The target is the Type VII secretion system protein EssD-like domain-containing protein from Brachyspira.

Target sequence: MKKYIFYLMSIFFLLSCKTSMVYNIKGNDDRSHFVKIDRVEYLKPNIKYNIDGTEYNTDTLSRIYKVTRKNSLILSNAKRNNYAQKKIVELYGIKGCDHGGHIIGRQFGGSPNIDNLIPINKSLNIGEMRKTEMEWRDNLNEGNEIKDIIINIEYIYTNMRPNIIKINYTVEKYNTNYKVIKIFTNIAETNN

Starting minibinder sequence: MSRRPPTPEEREAVALLEALLVEHGFDEATRERYIARFLDEAPDDDPAVVLLKFVRAVRRQRR

This is the structural model for those sequences.
């Protein structure tokens, strides 16, 4: 009798803890996935939000830790937002050493705001990250698809700066496809 | 006095706040004051949002 009651209470608790608020973002004026603290916008913690077919997840420290997209990337001519890129580095990066890097690049229609930005080591950003985006762009220009994207962003303890970026995707050509896995260490540069 | 026992969500947030305060070099007395303030505010809102307010405050103090 008591055993069944305890078991049922445990199940309800686990289900409640796993439920995240889901936000389907409708255009630039929809800011529902943000919270303001002292007039500054921050991502809400423990949420899932969808922007133009891309899904983002935040943890308890409001860090983006997983980004997924089922359907192919689509080329776009969107412009950057320099203020947001500087802001993410000021919040969570290393000034002078990091760039505000887009998780889904602007050339693929990714958001210009902090909801799609993380601090990335400058060399990584202009190097292997840019090379990956160039591979995506070249495939899309050739009529291939870049789909089934899973980007896992790993952090050390309470650090707000990403430590590891893992990128998984499928390249689909004609009637063939192959999967790609890229793992980047987001080296934190320091002056000694 | 009036403070109920922390919820599981509040305990998780406190553990994260303590870890952040230790990482930033705060002494025990200061950390205890931050935790007490957090626990006073957490019942009025989502503990994770209240935690974000405190994380911001801790990081701004280092600037």
């Amino acid at each position: 009798m008591k055993k069944y009651i305890f078991y049922l209470m445990s199940i309800f608790f686990l289900l409640s803890c796993k439920t995240s608020m889901v936000y389907n973002i409708k255009g630039n004026d929809d800011r529902s996935h943000f919270v303001k603290i002292d007039r500054v916008e921050y991502l809400k913690p423990n949420i899932k939000y969808n922007i133009d077919g891309t899904e983002y997840n935040t943890d308890t420290l409001s860090r983006i830790y997983k980004v997924t997209r089922k359907n192919s990337l689509i080329l776009s001519n969107a412009k950057r937002n320099n203020y947001a890129q500087k802001k993410i580095v000021e919040l969570y990066g290393i000034k002078g050493c990091d760039h505000g890097g887009h998780i889904i690049g602007r050339q693929f229609g990714g958001s210009p705001n902090i909801d799609n930005l993380i601090p990335i080591n400058k060399s990584l950003n202009i190097g292997e990250m840019r090379k990956t985006e160039m591979e995506w762009r070249d495939n899309l220009n050739e009529g291939n698809e870049i789909k089934d994207i899973i980007i896992n962003i790993e952090y050390i303890y309470t650090n707000m700066r990403p430590n590891i970026i893992k990128i998984n995707y499928t390249v689909e050509k004609y009637n063939t496809n192959y999967k790609v896995i890229k793992i980047f260490t987001n080296i934190a540069e320091t002056n000694n | 006095m009036s403070r109920r026992p922390p919820t599981p969500e509040e305990r998780e947030a406190v553990a994260l706040l303590e870890a952040l305060l230790v990482e930033h070099g705060f002494d025990e007395a200061t950390r205890e004051r931050y935790i007490a303030r957090f626990l006073d505010e957490a019942p009025d809102d989502d503990p994770a949002v209240v935690l974000l307010k405190f994380v911001r405050a801790v990081r701004r103090q280092r600037r």

All structures and binding effects described here were predicted by computer, not measured at the bench.

The first design combined E12N and R63H and was predicted to bind worse than the starting template. In the binder's first helix, Glu12 had rested against target Thr60 and hydrogen-bonded to it. The shorter asparagine only grazed that threonine, and binder Pro8 also lost its contact with target Phe13. Position 63, at the binder's tail, had no regular partner before or after, so lost reach at position 12 seemed the likelier cause.

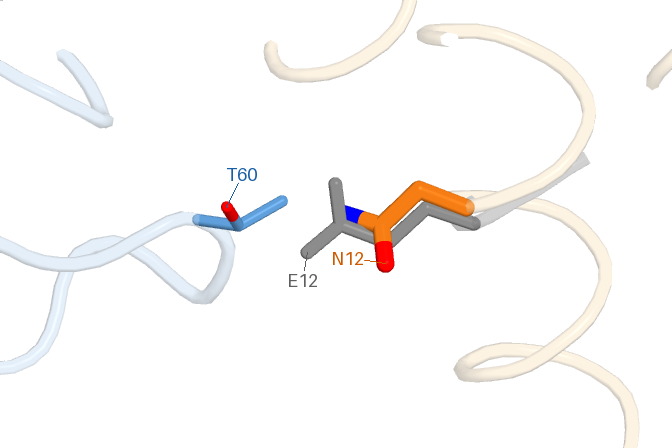
E12N beside target Thr60, with the old side chain in gray, the new one in orange and the target in blue. Only one of the repeated predictions is pictured each time, with dashes for its possible hydrogen bonds; the text goes by what most predictions agree on, which may be fewer bonds.

K53V, in the binder's third helix, was computed to be highly unfavorable. Lys53 had lain against target Ile37, but with valine the binder could not be placed reliably. A short, branched side chain probably could not replace lysine's long hydrocarbon stem, and valine also suits helices less well.

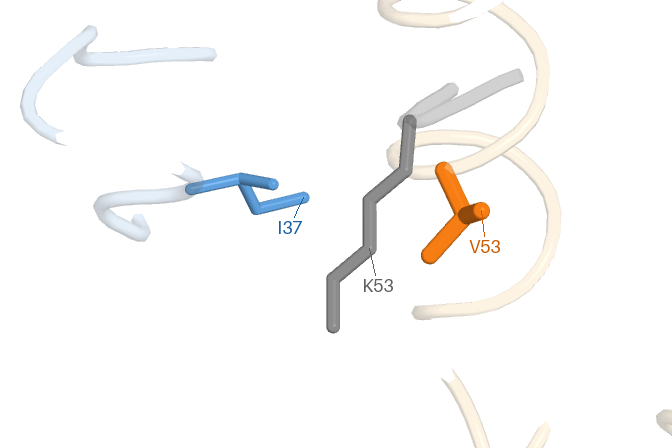
K53V next to target Ile37.

With A19L and V49I, the design was expected to be a stronger binder. In the first helix, Ala19 had scarcely reached target Thr158, whereas leucine met Leu8, Tyr157 and Thr158. In the third, Ile49 kept valine's contact with target Pro45 and added Val35. Both larger side chains plausibly buried more nonpolar surface, though their contributions could not be separated. Binder Pro8 again lost target Phe13. This design became the template.

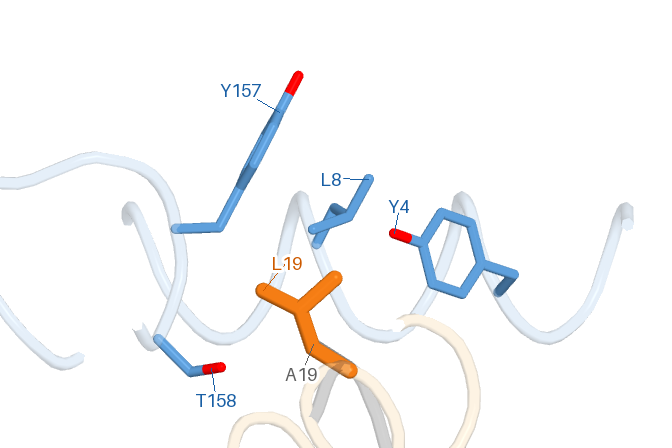
A19L among target Tyr4, Leu8, Tyr157 and Thr158, with the old binder laid onto the new pose.

A48S, L51I and R59I, all in the third helix, were together predicted to be very damaging. Binder Ala48 had touched target Pro45, Leu51 had touched target Leu61, and Arg59 had hydrogen-bonded to the backbone of target Leu91. No dependable complex emerged. Added polarity, altered branching or the missing hydrogen-bond donor could each have been responsible.

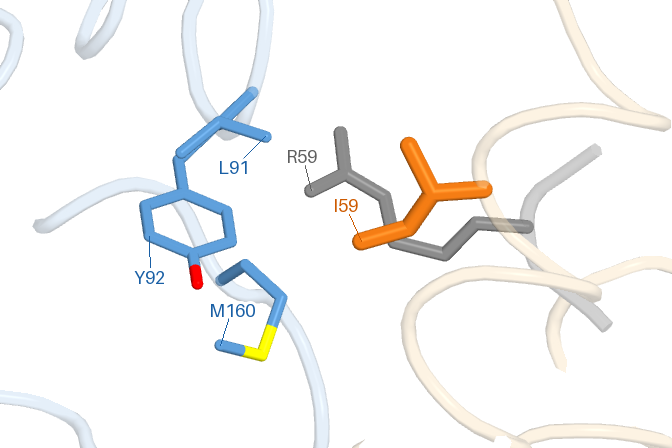
R59I near target Leu91, Tyr92 and Met160.

The design carrying A15G, L51V and V55F was far inferior by the score. In the template, binder Ala15 had met target Ile11, while Leu51 pressed against target Leu61 and Val55 just brushed it. The new binding arrangement was uncertain. Glycine may have loosened the first helix, valine may have left a gap, or phenylalanine may have crowded the interface.

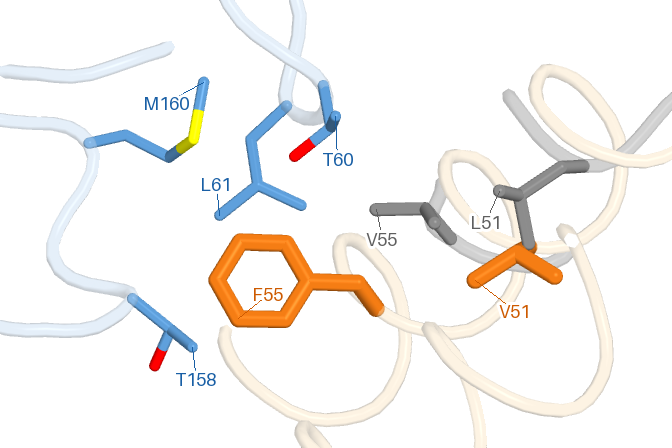
V55F and L51V with target Thr60, Leu61, Thr158 and Met160.

Pairing A15I with L19K was computed to be unfavorable. Binder Ile15 lost alanine's contact with target Ile11. Lys19 still lay along target Tyr157 and Thr158 but no longer met Leu8. A charged tip may have suited this patch less well than leucine, although either change could have mattered.

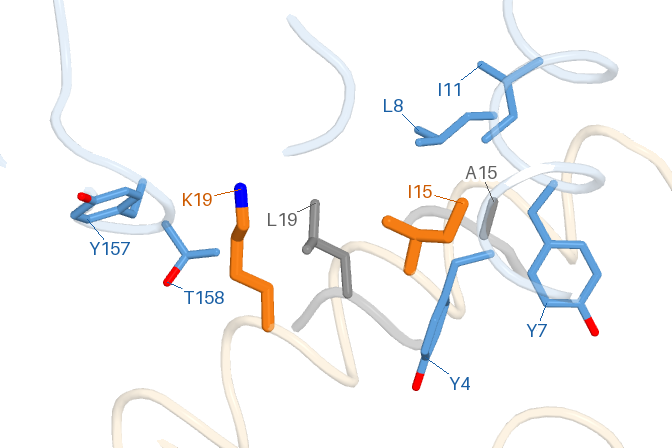
L19K and A15I with target residues including Leu8, Ile11, Tyr157 and Thr158.

On its own, L20F was predicted to be advantageous, and it was carried into the template. Both leucine and phenylalanine at this first-helix position sat against target Thr158. The ring gained no new partner, so perhaps its broad face simply covered the threonine more fully.

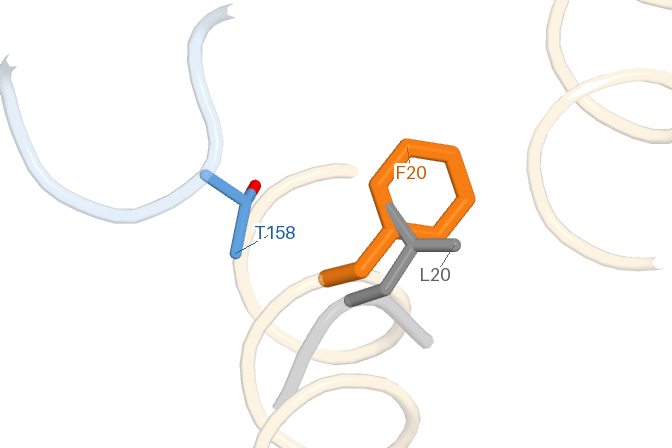
L20F beside target Thr158.

R11Y, E12R and E18Q gave a design predicted to bind much worse. In the template, binder Glu12 had formed a salt bridge with target Lys18 as well as engaging Thr60. Arginine hydrogen-bonded to target Thr60 and Ser16 and touched Phe12, but gave up the salt bridge and the packing against Thr60. Binder Tyr11 lost arginine's faint contact with target Leu14, while Gln18 gained one with target Ile5. Reversing the charge at position 12 may have cost more than the new contacts returned.

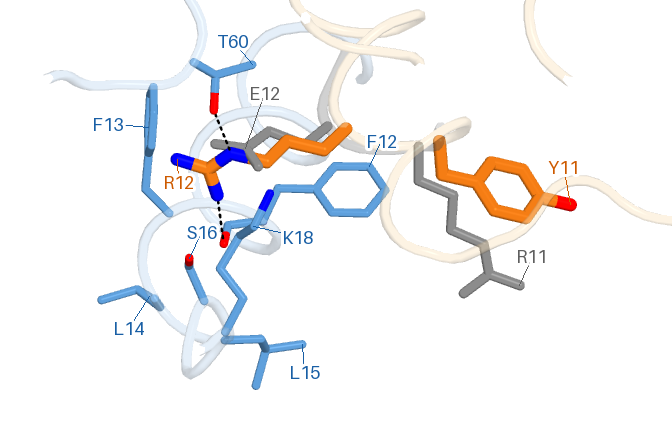
E12R and R11Y with target residues including Phe12, Leu14, Ser16, Lys18 and Thr60.

E18D, V22R and K53R were predicted to be tolerated, with about the same result as the template, which was retained. Binder positions 18 and 22 had no lasting target contact in either form. Arg53 lay against target Ile37 as lysine had, consistent with a need for a long side chain there.

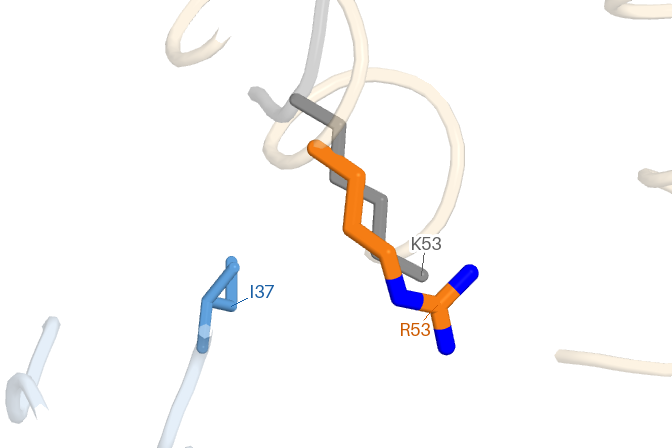
K53R next to target Ile37.

A design with P8K, E23N and E32L was expected to be a far weaker binder. Binder Glu23 had nestled against target Tyr157 and Thr158, hydrogen-bonding to the latter's side chain and backbone. Pro8 had touched target Leu14, while Glu32, in the binder's second helix, had no partner. Asparagine may have been too short to maintain Glu23's bonds, but without a trustworthy pose that remained a guess.

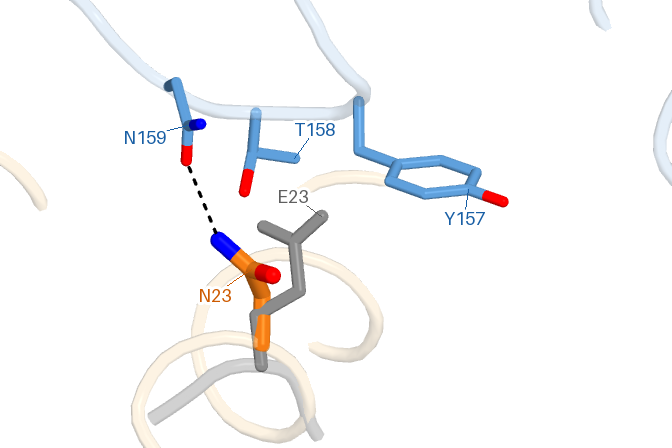
E23N near target Tyr157, Thr158 and Asn159.

The combination of V22R, K53R and V55R was superior by the score and became the template. Binder Val55 had made no consistent contact, whereas Arg55 lay against target Leu61 and hydrogen-bonded to its backbone. Arg53 stayed on target Ile37, Arg22 remained unengaged, and binder Arg59 lost a contact with target Met160. Since V22R and K53R had been neutral alongside E18D, V55R was the likeliest contributor. Arginine can offer a nonpolar stem to a leucine and a polar tip to its backbone carbonyl.

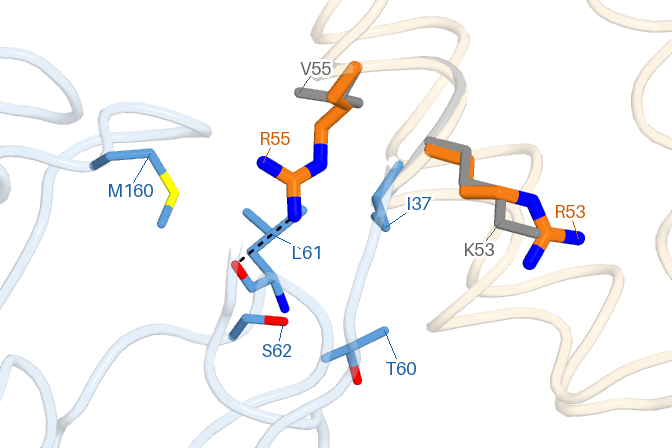
V55R and K53R with target Ile37, Thr60, Leu61, Ser62 and Met160.

F38L with R56Q was predicted to be damaging. In the third helix, Arg56 had packed against target Ile37, Asp38 and Tyr42, forming a salt bridge to the aspartate and a hydrogen bond to the tyrosine. Neutral glutamine kept only the packing against Tyr42. Binder Arg60 took up a salt bridge with target Asp38, apparently without making up the difference. Binder position 38, in the second helix, stayed out of the interface.

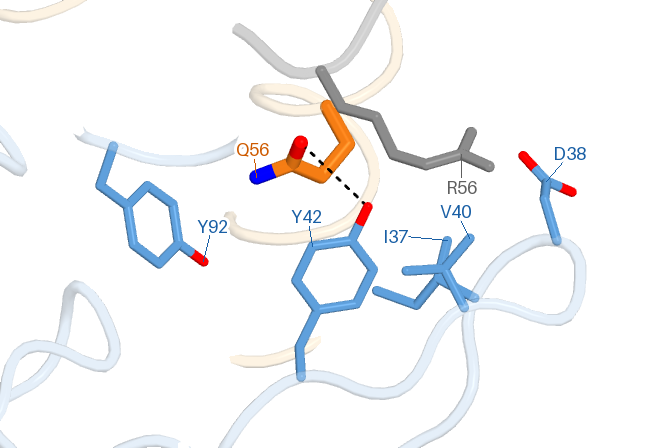
R56Q among target Ile37, Asp38, Val40, Tyr42 and Tyr92.

Together, E9Y, F20W and L52F were computed to be strongly unfavorable. Binder Leu52 had fitted against target Ile37 and Tyr42, and Phe20 against target Thr158, while Glu9 had no regular partner. The larger rings may have overfilled those sites, but the complex was too uncertain to tell.

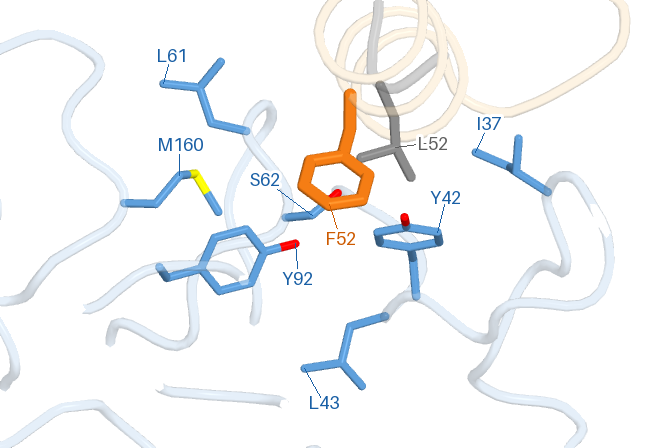
L52F laid onto the earlier design's pose, near target residues including Ile37, Tyr42 and Leu61.

With E12D and I49Q, the design was predicted to bind far worse, and it found no convincing position on the target. Aspartate kept Glu12's charge but shortened the side chain that had reached target Thr60. Glutamine put a polar amide where Ile49 had covered target Pro45. Either mismatch might have been enough.

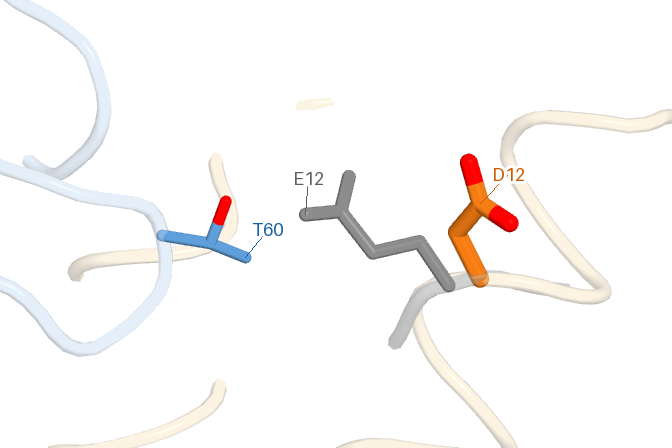
E12D laid onto the earlier design's pose, beside target Thr60.

E23Q, R56Q and R59P left the design greatly inferior by the score. Binder Gln23 hydrogen-bonded to target Thr158 and Asn159 but lost glutamate's packing. Gln56 held target Tyr42 while losing Ile37 and Asp38. Pro59 gave up arginine's glancing contacts with target Tyr92, Thr158 and Met160, although binder Arg55 now reached Met160. Proline, which lacks a backbone hydrogen-bond donor, may also have disturbed the third helix.

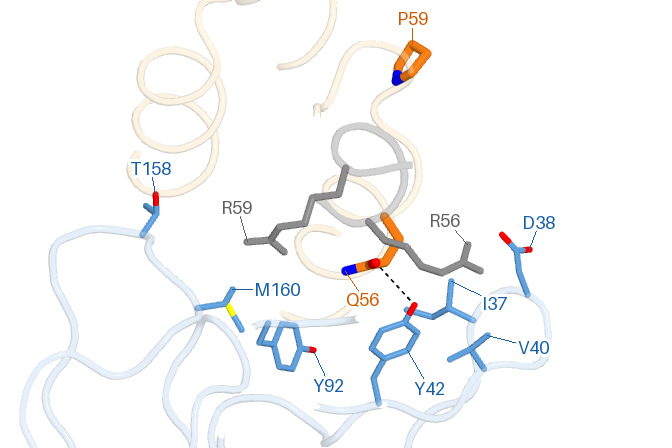
R56Q and R59P with target residues including Ile37, Asp38, Tyr42, Tyr92 and Met160.

R56Q alone was expected to give a weaker binder. Glutamine again retained only the packing against target Tyr42, and binder Arg60 again paired with target Asp38. With no other change involved, this suggested that a substitute salt bridge could not replace Arg56's combination of charge, packing and hydrogen bonding.

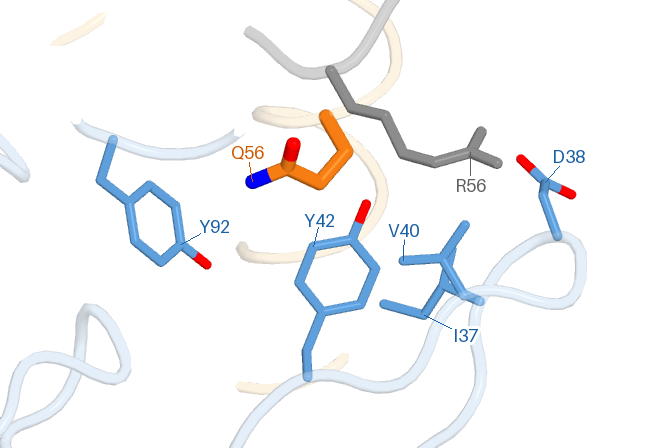
R56Q with target Ile37, Asp38, Val40, Tyr42 and Tyr92.

R3Y, in the binder's opening loop, was computed to be unfavorable. Neither residue consistently touched the target, so the contacts did not explain the result.

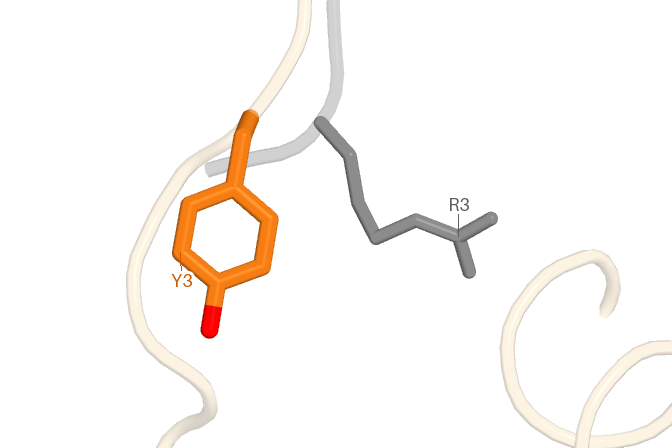
R3Y, with no target residue close enough to be drawn.

R11E, in the first helix, was predicted to be tolerated, leaving binding about the same, and it was not carried forward. Neither side chain engaged the target, which probably explained why reversing the charge mattered so little.

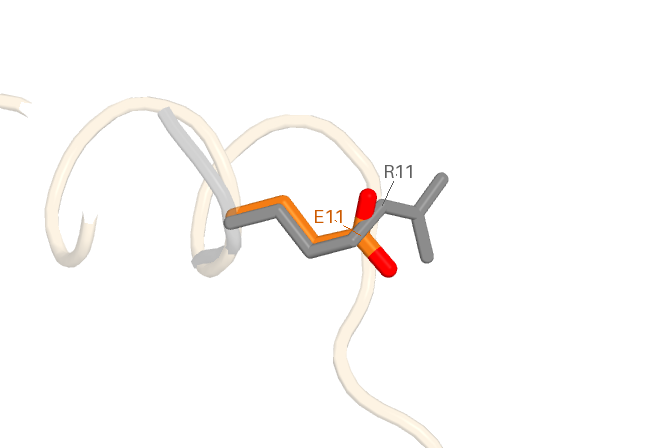
R11E, with no target residue near enough to appear.

The best design overall carried A19L, L20F, V22R, V49I, K53R and V55R. It was predicted to bind far better than the starting design, with a confidently modelled interface.

Final sequence: MSRRPPTPEEREAVALLELFLREHGFDEATRERYIARFLDEAPDDDPAIVLLRFRRAVRRQRR

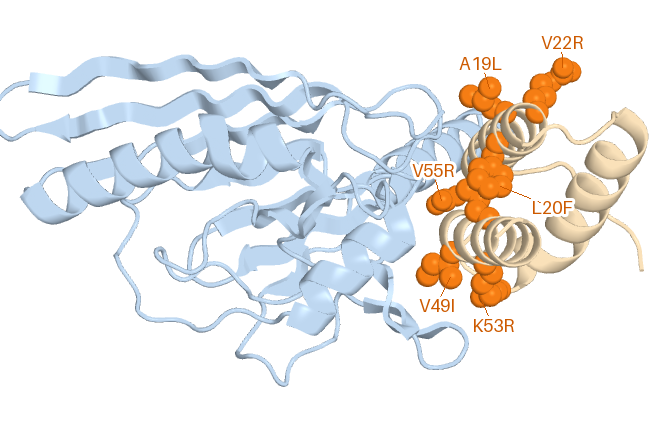
The whole final complex, with the target in pale blue, the binder in pale orange and the side chains that differ from the start as orange spheres.

For this target, the predictions favored an interface built from two helices. On the binder's first helix, they favored glutamates at positions 12 and 23, long enough to hydrogen-bond to target Thr60 and Thr158 respectively. Between them belonged sizeable nonpolar side chains: Leu16 against target Thr60 and Leu61, Leu19 against target Tyr157 and Thr158, and Phe20 against that same Thr158.

On the third helix, they favored nonpolar Ala48 and Ile49 over target Pro45, Leu51 against target Leu61, and Leu52 against target Ile37 and Tyr42. Long basic side chains completed the site: lysine or arginine at position 53 along target Ile37, Arg55 reaching the backbone of target Leu61, and Arg56 linking target Ile37, Asp38 and Tyr42.

The clearest things to avoid were valine at binder position 53, glutamine at 56 and, for unexplained reasons, tyrosine at 3. With less certainty, because the changes came in groups, the predictions also disfavored shortening either glutamate, reversing the charge at 12, making the nonpolar contacts polar, reshaping Leu51 or Leu52, and introducing glycine or proline into the contacting helices.